# Changing an antibody Fv against rice protein Os08g0218700

The target is the uncharacterized protein Os08g0218700/LOC_Os08g12160 from Oryza sativa subsp. japonica.

Target sequence: AKEEKPVVVLPPAAAPGEAPSADAAAFVRSCCDTALQADRDGSSFCYYHLLPYAAFFEGNQVKVAEVAATILSTNLWVYVDQLRKVQGGAGKGDPNLNACVDDFSVAAGENITREALQSLGRLAAAGNGKRSKEDLENAQKWIKGVEKPYNGGIGKASGCEIGYLFTYSDDLPAQKTLGYTFDTASSLINHIKL

Starting Fv, with heavy (HC) and light (LC) chains each numbered sequentially: VH: EVQLVQSGAEVKKPGASVKVSCKASGYTFTSYYIHWVRQAPGQGLEWIGWINPSGGKTKYNEKFQGRATLTADTSTSTAYLELSSLRSEDTAVYYCARHRYGFYWYFDYWGQGTLVTVSS VL: DIVMTQSPDSLAVSLGERATINCKSSQSVLYSSYYKNYLAWYQQKPGQPPKLLIYWASTRESGVPDRFSGSGSGTDFTLTISSLQAEDVAVYYCQQYYSYPTFGQGTKVEIK

Modelled complex:
Amino acid sequence: AKEEKPVVVLPPAAAPGEAPSADAAAFVRSCCDTALQADRDGSSFCYYHLLPYAAFFEGNQVKVAEVAATILSTNLWVYVDQLRKVQGGAGKGDPNLNACVDDFSVAAGENITREALQSLGRLAAAGNGKRSKEDLENAQKWIKGVEKPYNGGIGKASGCEIGYLFTYSDDLPAQKTLGYTFDTASSLINHIKL
Amino acid sequence: EVQLVQSGAEVKKPGASVKVSCKASGYTFTSYYIHWVRQAPGQGLEWIGWINPSGGKTKYNEKFQGRATLTADTSTSTAYLELSSLRSEDTAVYYCARHRYGFYWYFDYWGQGTLVTVSS
Amino acid sequence: DIVMTQSPDSLAVSLGERATINCKSSQSVLYSSYYKNYLAWYQQKPGQPPKLLIYWASTRESGVPDRFSGSGSGTDFTLTISSLQAEDVAVYYCQQYYSYPTFGQGTKVEIK
Repeated sequence: AKEEKPVVVLPPAAAPGEAPSADAAAFVRSCCDTALQADRDGSSFCYYHLLPYAAFFEGNQVKVAEVAATILSTNLWVYVDQLRKVQGGAGKGDPNLNACVDDFSVAAGENITREALQSLGRLAAAGNGKRSKEDLENAQKWIKGVEKPYNGGIGKASGCEIGYLFTYSDDLPAQKTLGYTFDTASSLINHIKL
Repeated sequence: EVQLVQSGAEVKKPGASVKVSCKASGYTFTSYYIHWVRQAPGQGLEWIGWINPSGGKTKYNEKFQGRATLTADTSTSTAYLELSSLRSEDTAVYYCARHRYGFYWYFDYWGQGTLVTVSS
Repeated sequence: DIVMTQSPDSLAVSLGERATINCKSSQSVLYSSYYKNYLAWYQQKPGQPPKLLIYWASTRESGVPDRFSGSGSGTDFTLTISSLQAEDVAVYYCQQYYSYPTFGQGTKVEIK
């Protein structure tokens, strides 16, 4: 059976022209600055992309990480779609591109993503001091697994060589944001307090 | 602390080959590409190519395709640039460099440079 | 390939005065959905490797003095040294990383 595309539901984003409360916006800023304080541009990306969901967080840092993980998963799925379009067009017959489509399709897999988000959901539902170490470890394991195909220059067991994908830069716009979406999700997950 | 330490200066005659080493320390060698960049006297920086030390895949600037060979030895954490059929215009300082992040190839770690002089 | 062109080729500036270096790319290095310019600046002193000053067009690397600033977007970029110091005598290079790396030809900065 063919693997289903990930169906991951983001909470409602603020409509264009709707501003979050000052307290909700300040909370997002605080979470991003804490998790990414050494990387000013990363912190700005975090804030810009999470601010539309500010009303959903209700002061819960784990909900921020959950939405960030959902955005990463969505970005990976979009990237796989772009890779497949290149594979059928300008990249037809490129064995490296074929390997990259395969590797990123696994990273974007609905089942492993759903399991990670369920762990984050349980962490979000638990109160401070009652959060499961196992659930945090599951989420951290997932984010490291997603890293394998995308982080250029990091060793890999697969046949995908991301350095060759720069040949298709104009056809792979999601590639430009993957680093920041990964760093945002990873940093927020790693700053969850049990 | 990340360090890239290169082999010493070389003097070669036209038509010879040279092999420059770049020993890495302070990080997981197989997790980052090593880039090679050269600089002729009084001139700018010219990208030669990259190697993925994990598995040895390479990409070359077309100008160097067929003459440059990039290799890596994971047991010694050392990358190599070999340039064959040397000409006087290959006289340059050769640098190895490492990027900070996977898709973001700005270089915050550079070797000290290796002067290669090609003269008759 | 994305060609990077710097101007001027050399520049003489009095101590404490402003130095301005321009860099133009043959095509945009801005990813507009993300508002990031894939542009770095390096300082190279004689006998030394290049040293990273600025990345993302305007973000200073750690340890780089506040007098260095980067600006610009798309195809046109500027490195500014607001108050030139003696130790700033160097050649400065821009570099794009939107695709495979390419460098500008360099701008030599001297004390007038």

All structures and outcomes here are computed predictions that no measurement has checked.

## HC S54N, G55S and Y101H

The mutant combining HC S54N, G55S and Y101H is predicted to bind more tightly than the starting design and becomes the parent, the design on which further changes are made.

HC G55 has no stable contact, whereas the serine hydrogen-bonds to target E161. HC Y101 only grazes the target, while the smaller histidine rests against target Y150 and G179. HC position 54 stays peripheral. Both the hydrogen bond and the closer fit may help, but their effects cannot be separated.

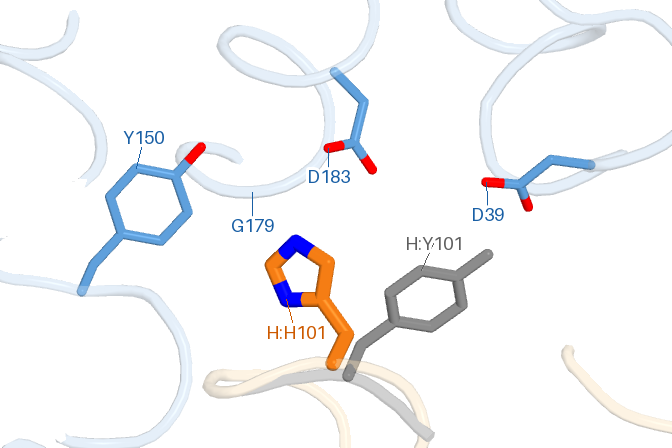
HC Y101H near target D39, Y150, G179 and D183, with the old side chain gray, the new one orange and target residues blue. Throughout, dashed lines are the polar contacts of just the one model drawn; some don't hold up in repeat predictions, and the text doesn't count them.

## HC K57N

HC K57N leaves predicted binding essentially unchanged, so the parent stays. Both side chains lie against target E161 and Y164, and asparagine adds a hydrogen bond to E161. That bond may merely offset the loss of lysine's attraction to the acidic side chain.

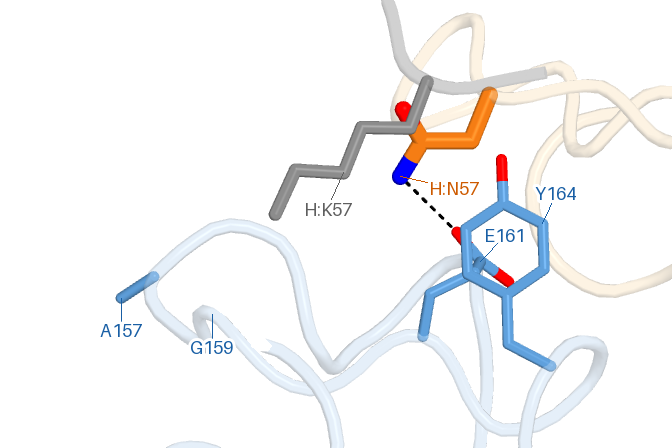
HC K57N beside target A157, G159, E161 and Y164.

## HC W50I

With HC W50I, the antibody is predicted to bind far more weakly, and the change is dropped. The parent's tryptophan lies against target G163 and Y164. Glycine leaves the backbone accessible to a flat ring, which a shorter, branched isoleucine probably cannot replace. The mutant cannot be placed reliably on the target, so its contacts are unknown.

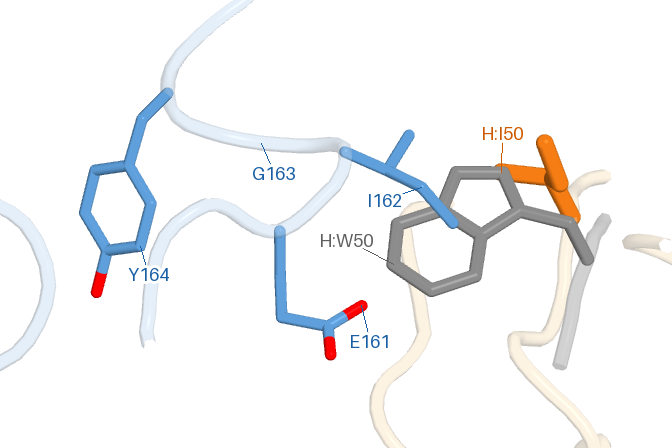
HC W50I with target E161, I162, G163 and Y164.

## HC F103S

The HC F103S mutant is predicted to bind much more weakly and is discarded. Phenylalanine at this CDR-H3 position nestles among target Y150, I162, Q175 and L178, whereas serine only brushes Y150 and F166. A small polar residue likely leaves this largely hydrophobic patch unfilled. Neighboring HC Y104 also loses two hydrogen bonds to the target backbone.

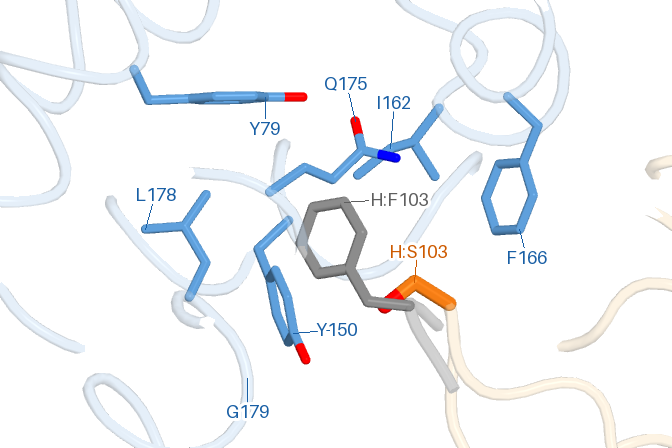
HC F103S among target Y150, I162, F166, Q175 and L178.

## HC K57N and G102L

Together, HC K57N and G102L give a mutant that is predicted to bind more tightly, and both are carried forward. HC N57 again hydrogen-bonds to target E161. Where HC G102 hardly reaches target I162, leucine presses against both I162 and Y150. Since HC K57N alone is neutral, the gain probably comes from leucine covering this hydrophobic surface, though the changes might cooperate.

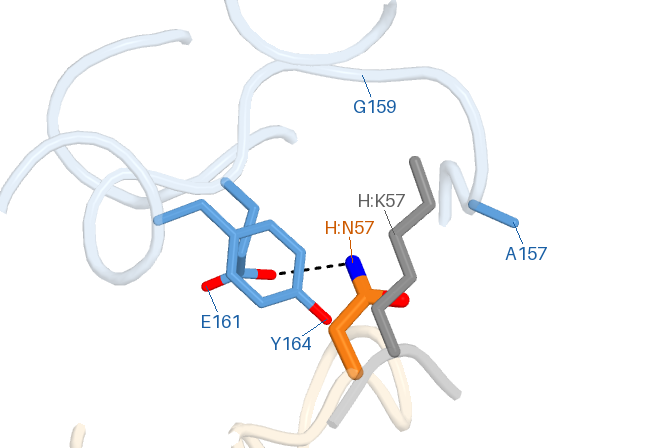
HC K57N near target A157, G159, E161 and Y164.

## HC L102F with LC Q27K and S99K

Combining HC L102F with LC Q27K and S99K makes little predicted difference to binding, and none is kept. Phenylalanine retains leucine's partners and extends along target N151 to I154. LC K99 forms a salt bridge with target D170, while LC K27 loses glutamine's faint contact with it. Elsewhere, HC H101 loses a hydrogen bond to target D183, which may offset the additions.

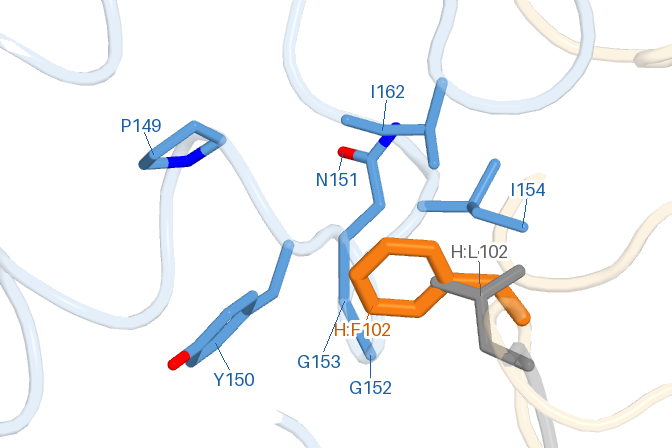
HC L102F against target P149 through I154 and I162.

## HC R100S and LC S33E

The mutant carrying HC R100S and LC S33E is predicted to bind about as tightly as the parent, which stays. Neither position holds a stable contact before or after, which may explain why the shift toward negative charge matters so little.

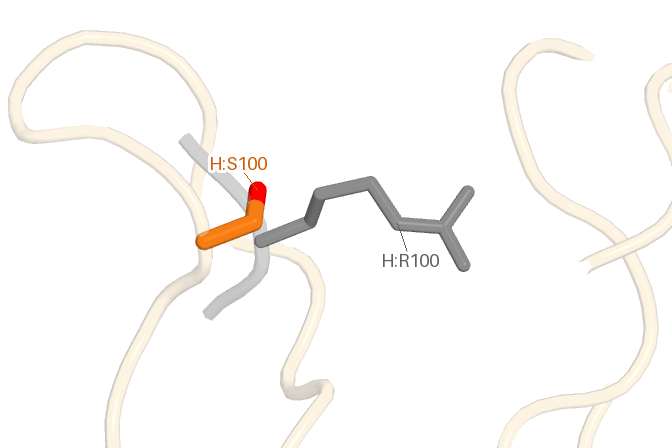
HC R100S, with no target residue close enough to draw.

## HC W105I

Predicted binding holds steady with HC W105I, and the parent is retained. Tryptophan touches target G163 and F166, while isoleucine keeps only F166. Hydrophobic contact with that phenylalanine may be all this position needs, unlike HC position 50.

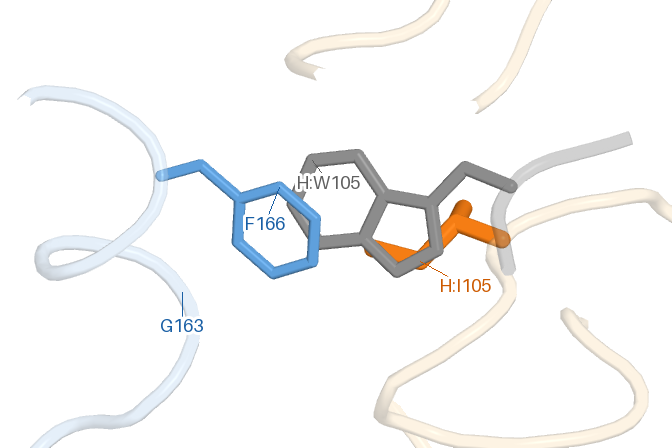
HC W105I beside target G163 and F166.

## LC S33E and S99K

LC S33E and S99K together have no clear effect on predicted binding and are not adopted. LC position 33 remains out of contact. LC S99 skims target F166 and S169, and its replacement again pairs with target D170. Surface salt bridges often yield little because both charges give up contact with water, and HC H101 again loses its bond to target D183.

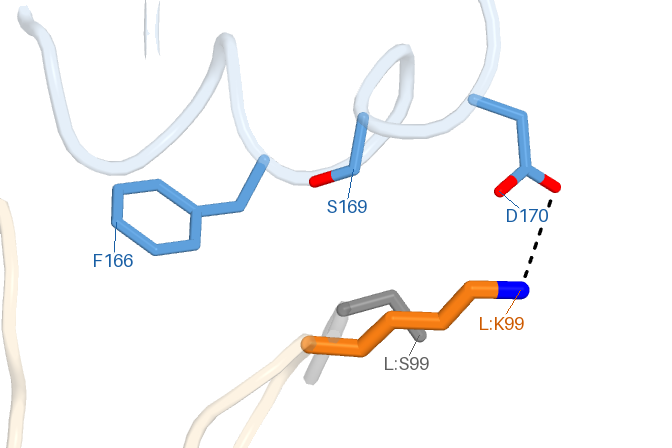
LC S99K near target F166, S169 and D170.

## HC S31D and LC Y34W

With HC S31D and LC Y34W, the mutant is predicted to bind more tightly and becomes the parent. LC Y34 sits against target F45, H49 and T177. Tryptophan gives up a hydrogen bond to H49 but keeps that packing and also reaches target Y180. HC position 31 goes from no stable contact to grazing target I154. The larger ring plausibly suits this aromatic patch, although neither change is tested alone.

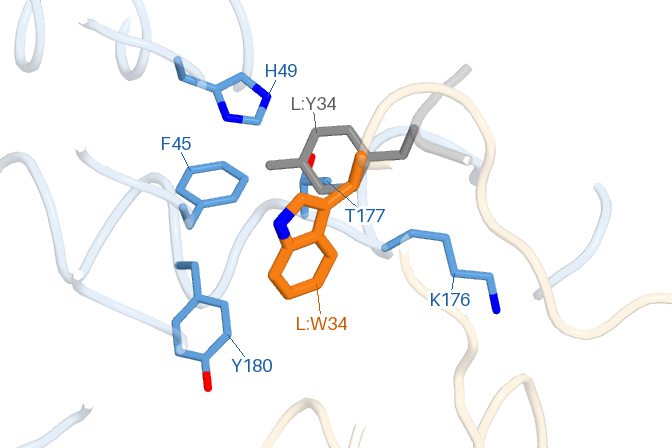
LC Y34W among target F45, H49, K176, T177 and Y180.

## HC K59Y and LC S99K

Pairing HC K59Y with LC S99K leaves predicted affinity level, so neither is kept. Tyrosine lies against target Y164 just as the lysine does, and LC K99 once more bridges to target D170. Meanwhile, LC W34 loses contact with target Y180, possibly canceling any benefit.

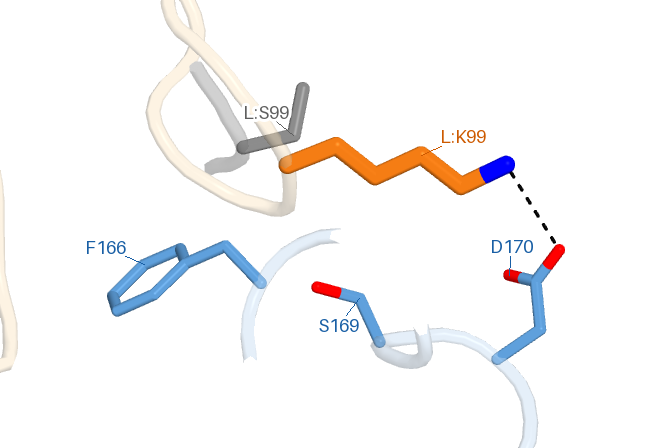
LC S99K with target F166, S169 and D170.

## HC Y104L and LC Y98E

The mutant with HC Y104L and LC Y98E is predicted to bind more weakly and is set aside. HC Y104 hydrogen-bonds to the backbone of target K176, G179 and Y180. Leucine, lacking a hydroxyl, keeps only packing against Y180.

LC E98 preserves a backbone hydrogen bond to target K176 and trades tyrosine's packing there for a salt bridge, but it also sits near the like-charged target D170. Lost hydrogen bonds, repulsion or both could be responsible.

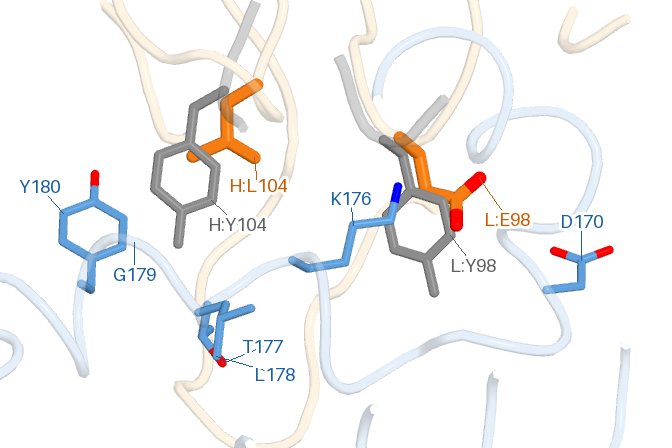
HC Y104L and LC Y98E near target D170 and K176 through Y180.

## HC L102I

The HC L102I mutant is predicted to bind much like the parent, so leucine stays. Isoleucine loses contact with target Y150 but keeps I162. Leucine, phenylalanine and isoleucine all cover target I162, suggesting that this matters more than their exact shape.

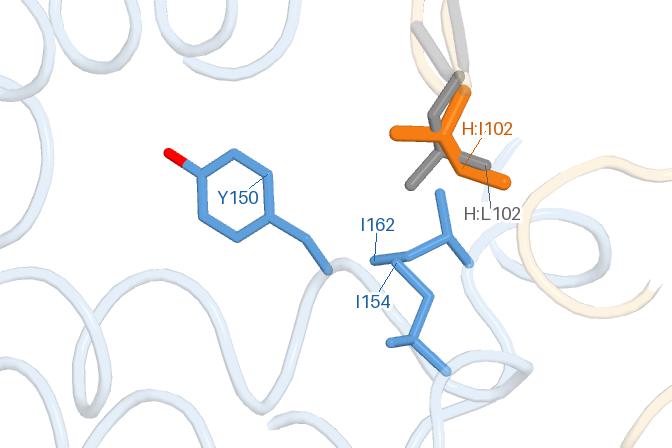
HC L102I beside target Y150, I154 and I162.

## HC R100S

On its own, HC R100S is neutral for predicted binding and is not carried forward. Arginine has no lasting target contact and serine only brushes target R40, so this side chain appears to contribute little.

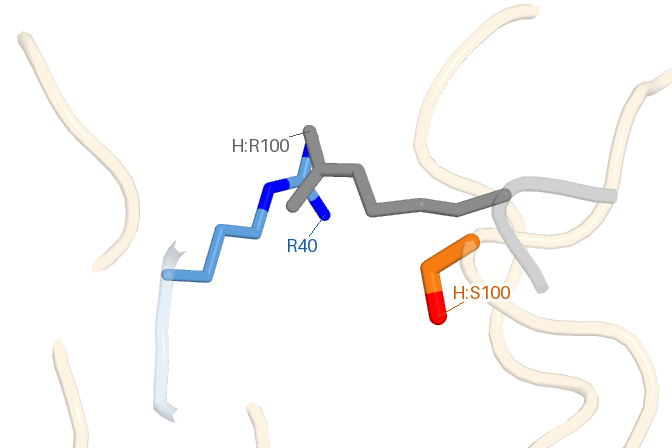
HC R100S near target R40.

## The final design

The best design carries HC S31D, S54N, G55S, K57N, Y101H and G102L, plus LC Y34W. It is predicted to bind far more tightly than the start, with moderate confidence in its modelled interface.

Final sequence: VH: EVQLVQSGAEVKKPGASVKVSCKASGYTFTDYYIHWVRQAPGQGLEWIGWINPNSGNTKYNEKFQGRATLTADTSTSTAYLELSSLRSEDTAVYYCARHRHLFYWYFDYWGQGTLVTVSS VL: DIVMTQSPDSLAVSLGERATINCKSSQSVLYSSWYKNYLAWYQQKPGQPPKLLIYWASTRESGVPDRFSGSGSGTDFTLTISSLQAEDVAVYYCQQYYSYPTFGQGTKVEIK

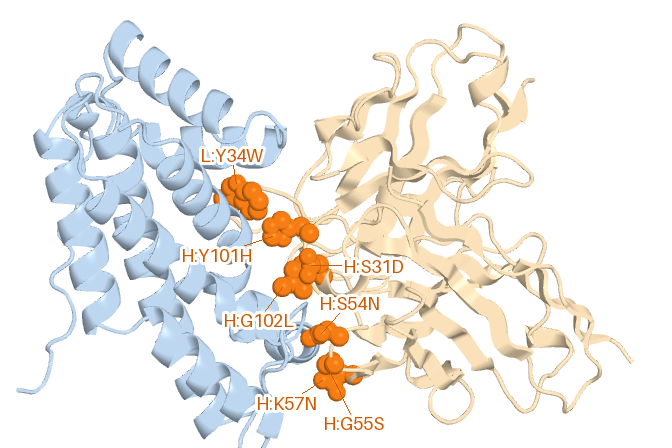
The final complex, with the target pale blue, the binder pale orange and side chains that differ from the start as orange spheres.

## What this target wants from a binder

The predictions favor large aromatic anchors: HC W50 over target G163 and Y164, and HC F103 against target Y150 and I162. Beside them, HC position 102 appears to prefer a hydrophobic side chain to glycine, and HC position 105 accepts tryptophan or isoleucine.

Evidence from combined changes also favors LC W34 on the target's aromatic patch of F45, H49 and Y180, HC H101 near target G179, and HC Y104 hydrogen-bonding to the target backbone. In the best design, hydrogen-bond donors at HC positions 33, 52, 55 and 57 surround target E161.

The predictions argue against shrinking either anchor, or removing the HC Y104 hydroxyl while placing an acid near target D170. Mutants that add a salt bridge to target D170 or alter charges outside the contact surface bring no predicted gain.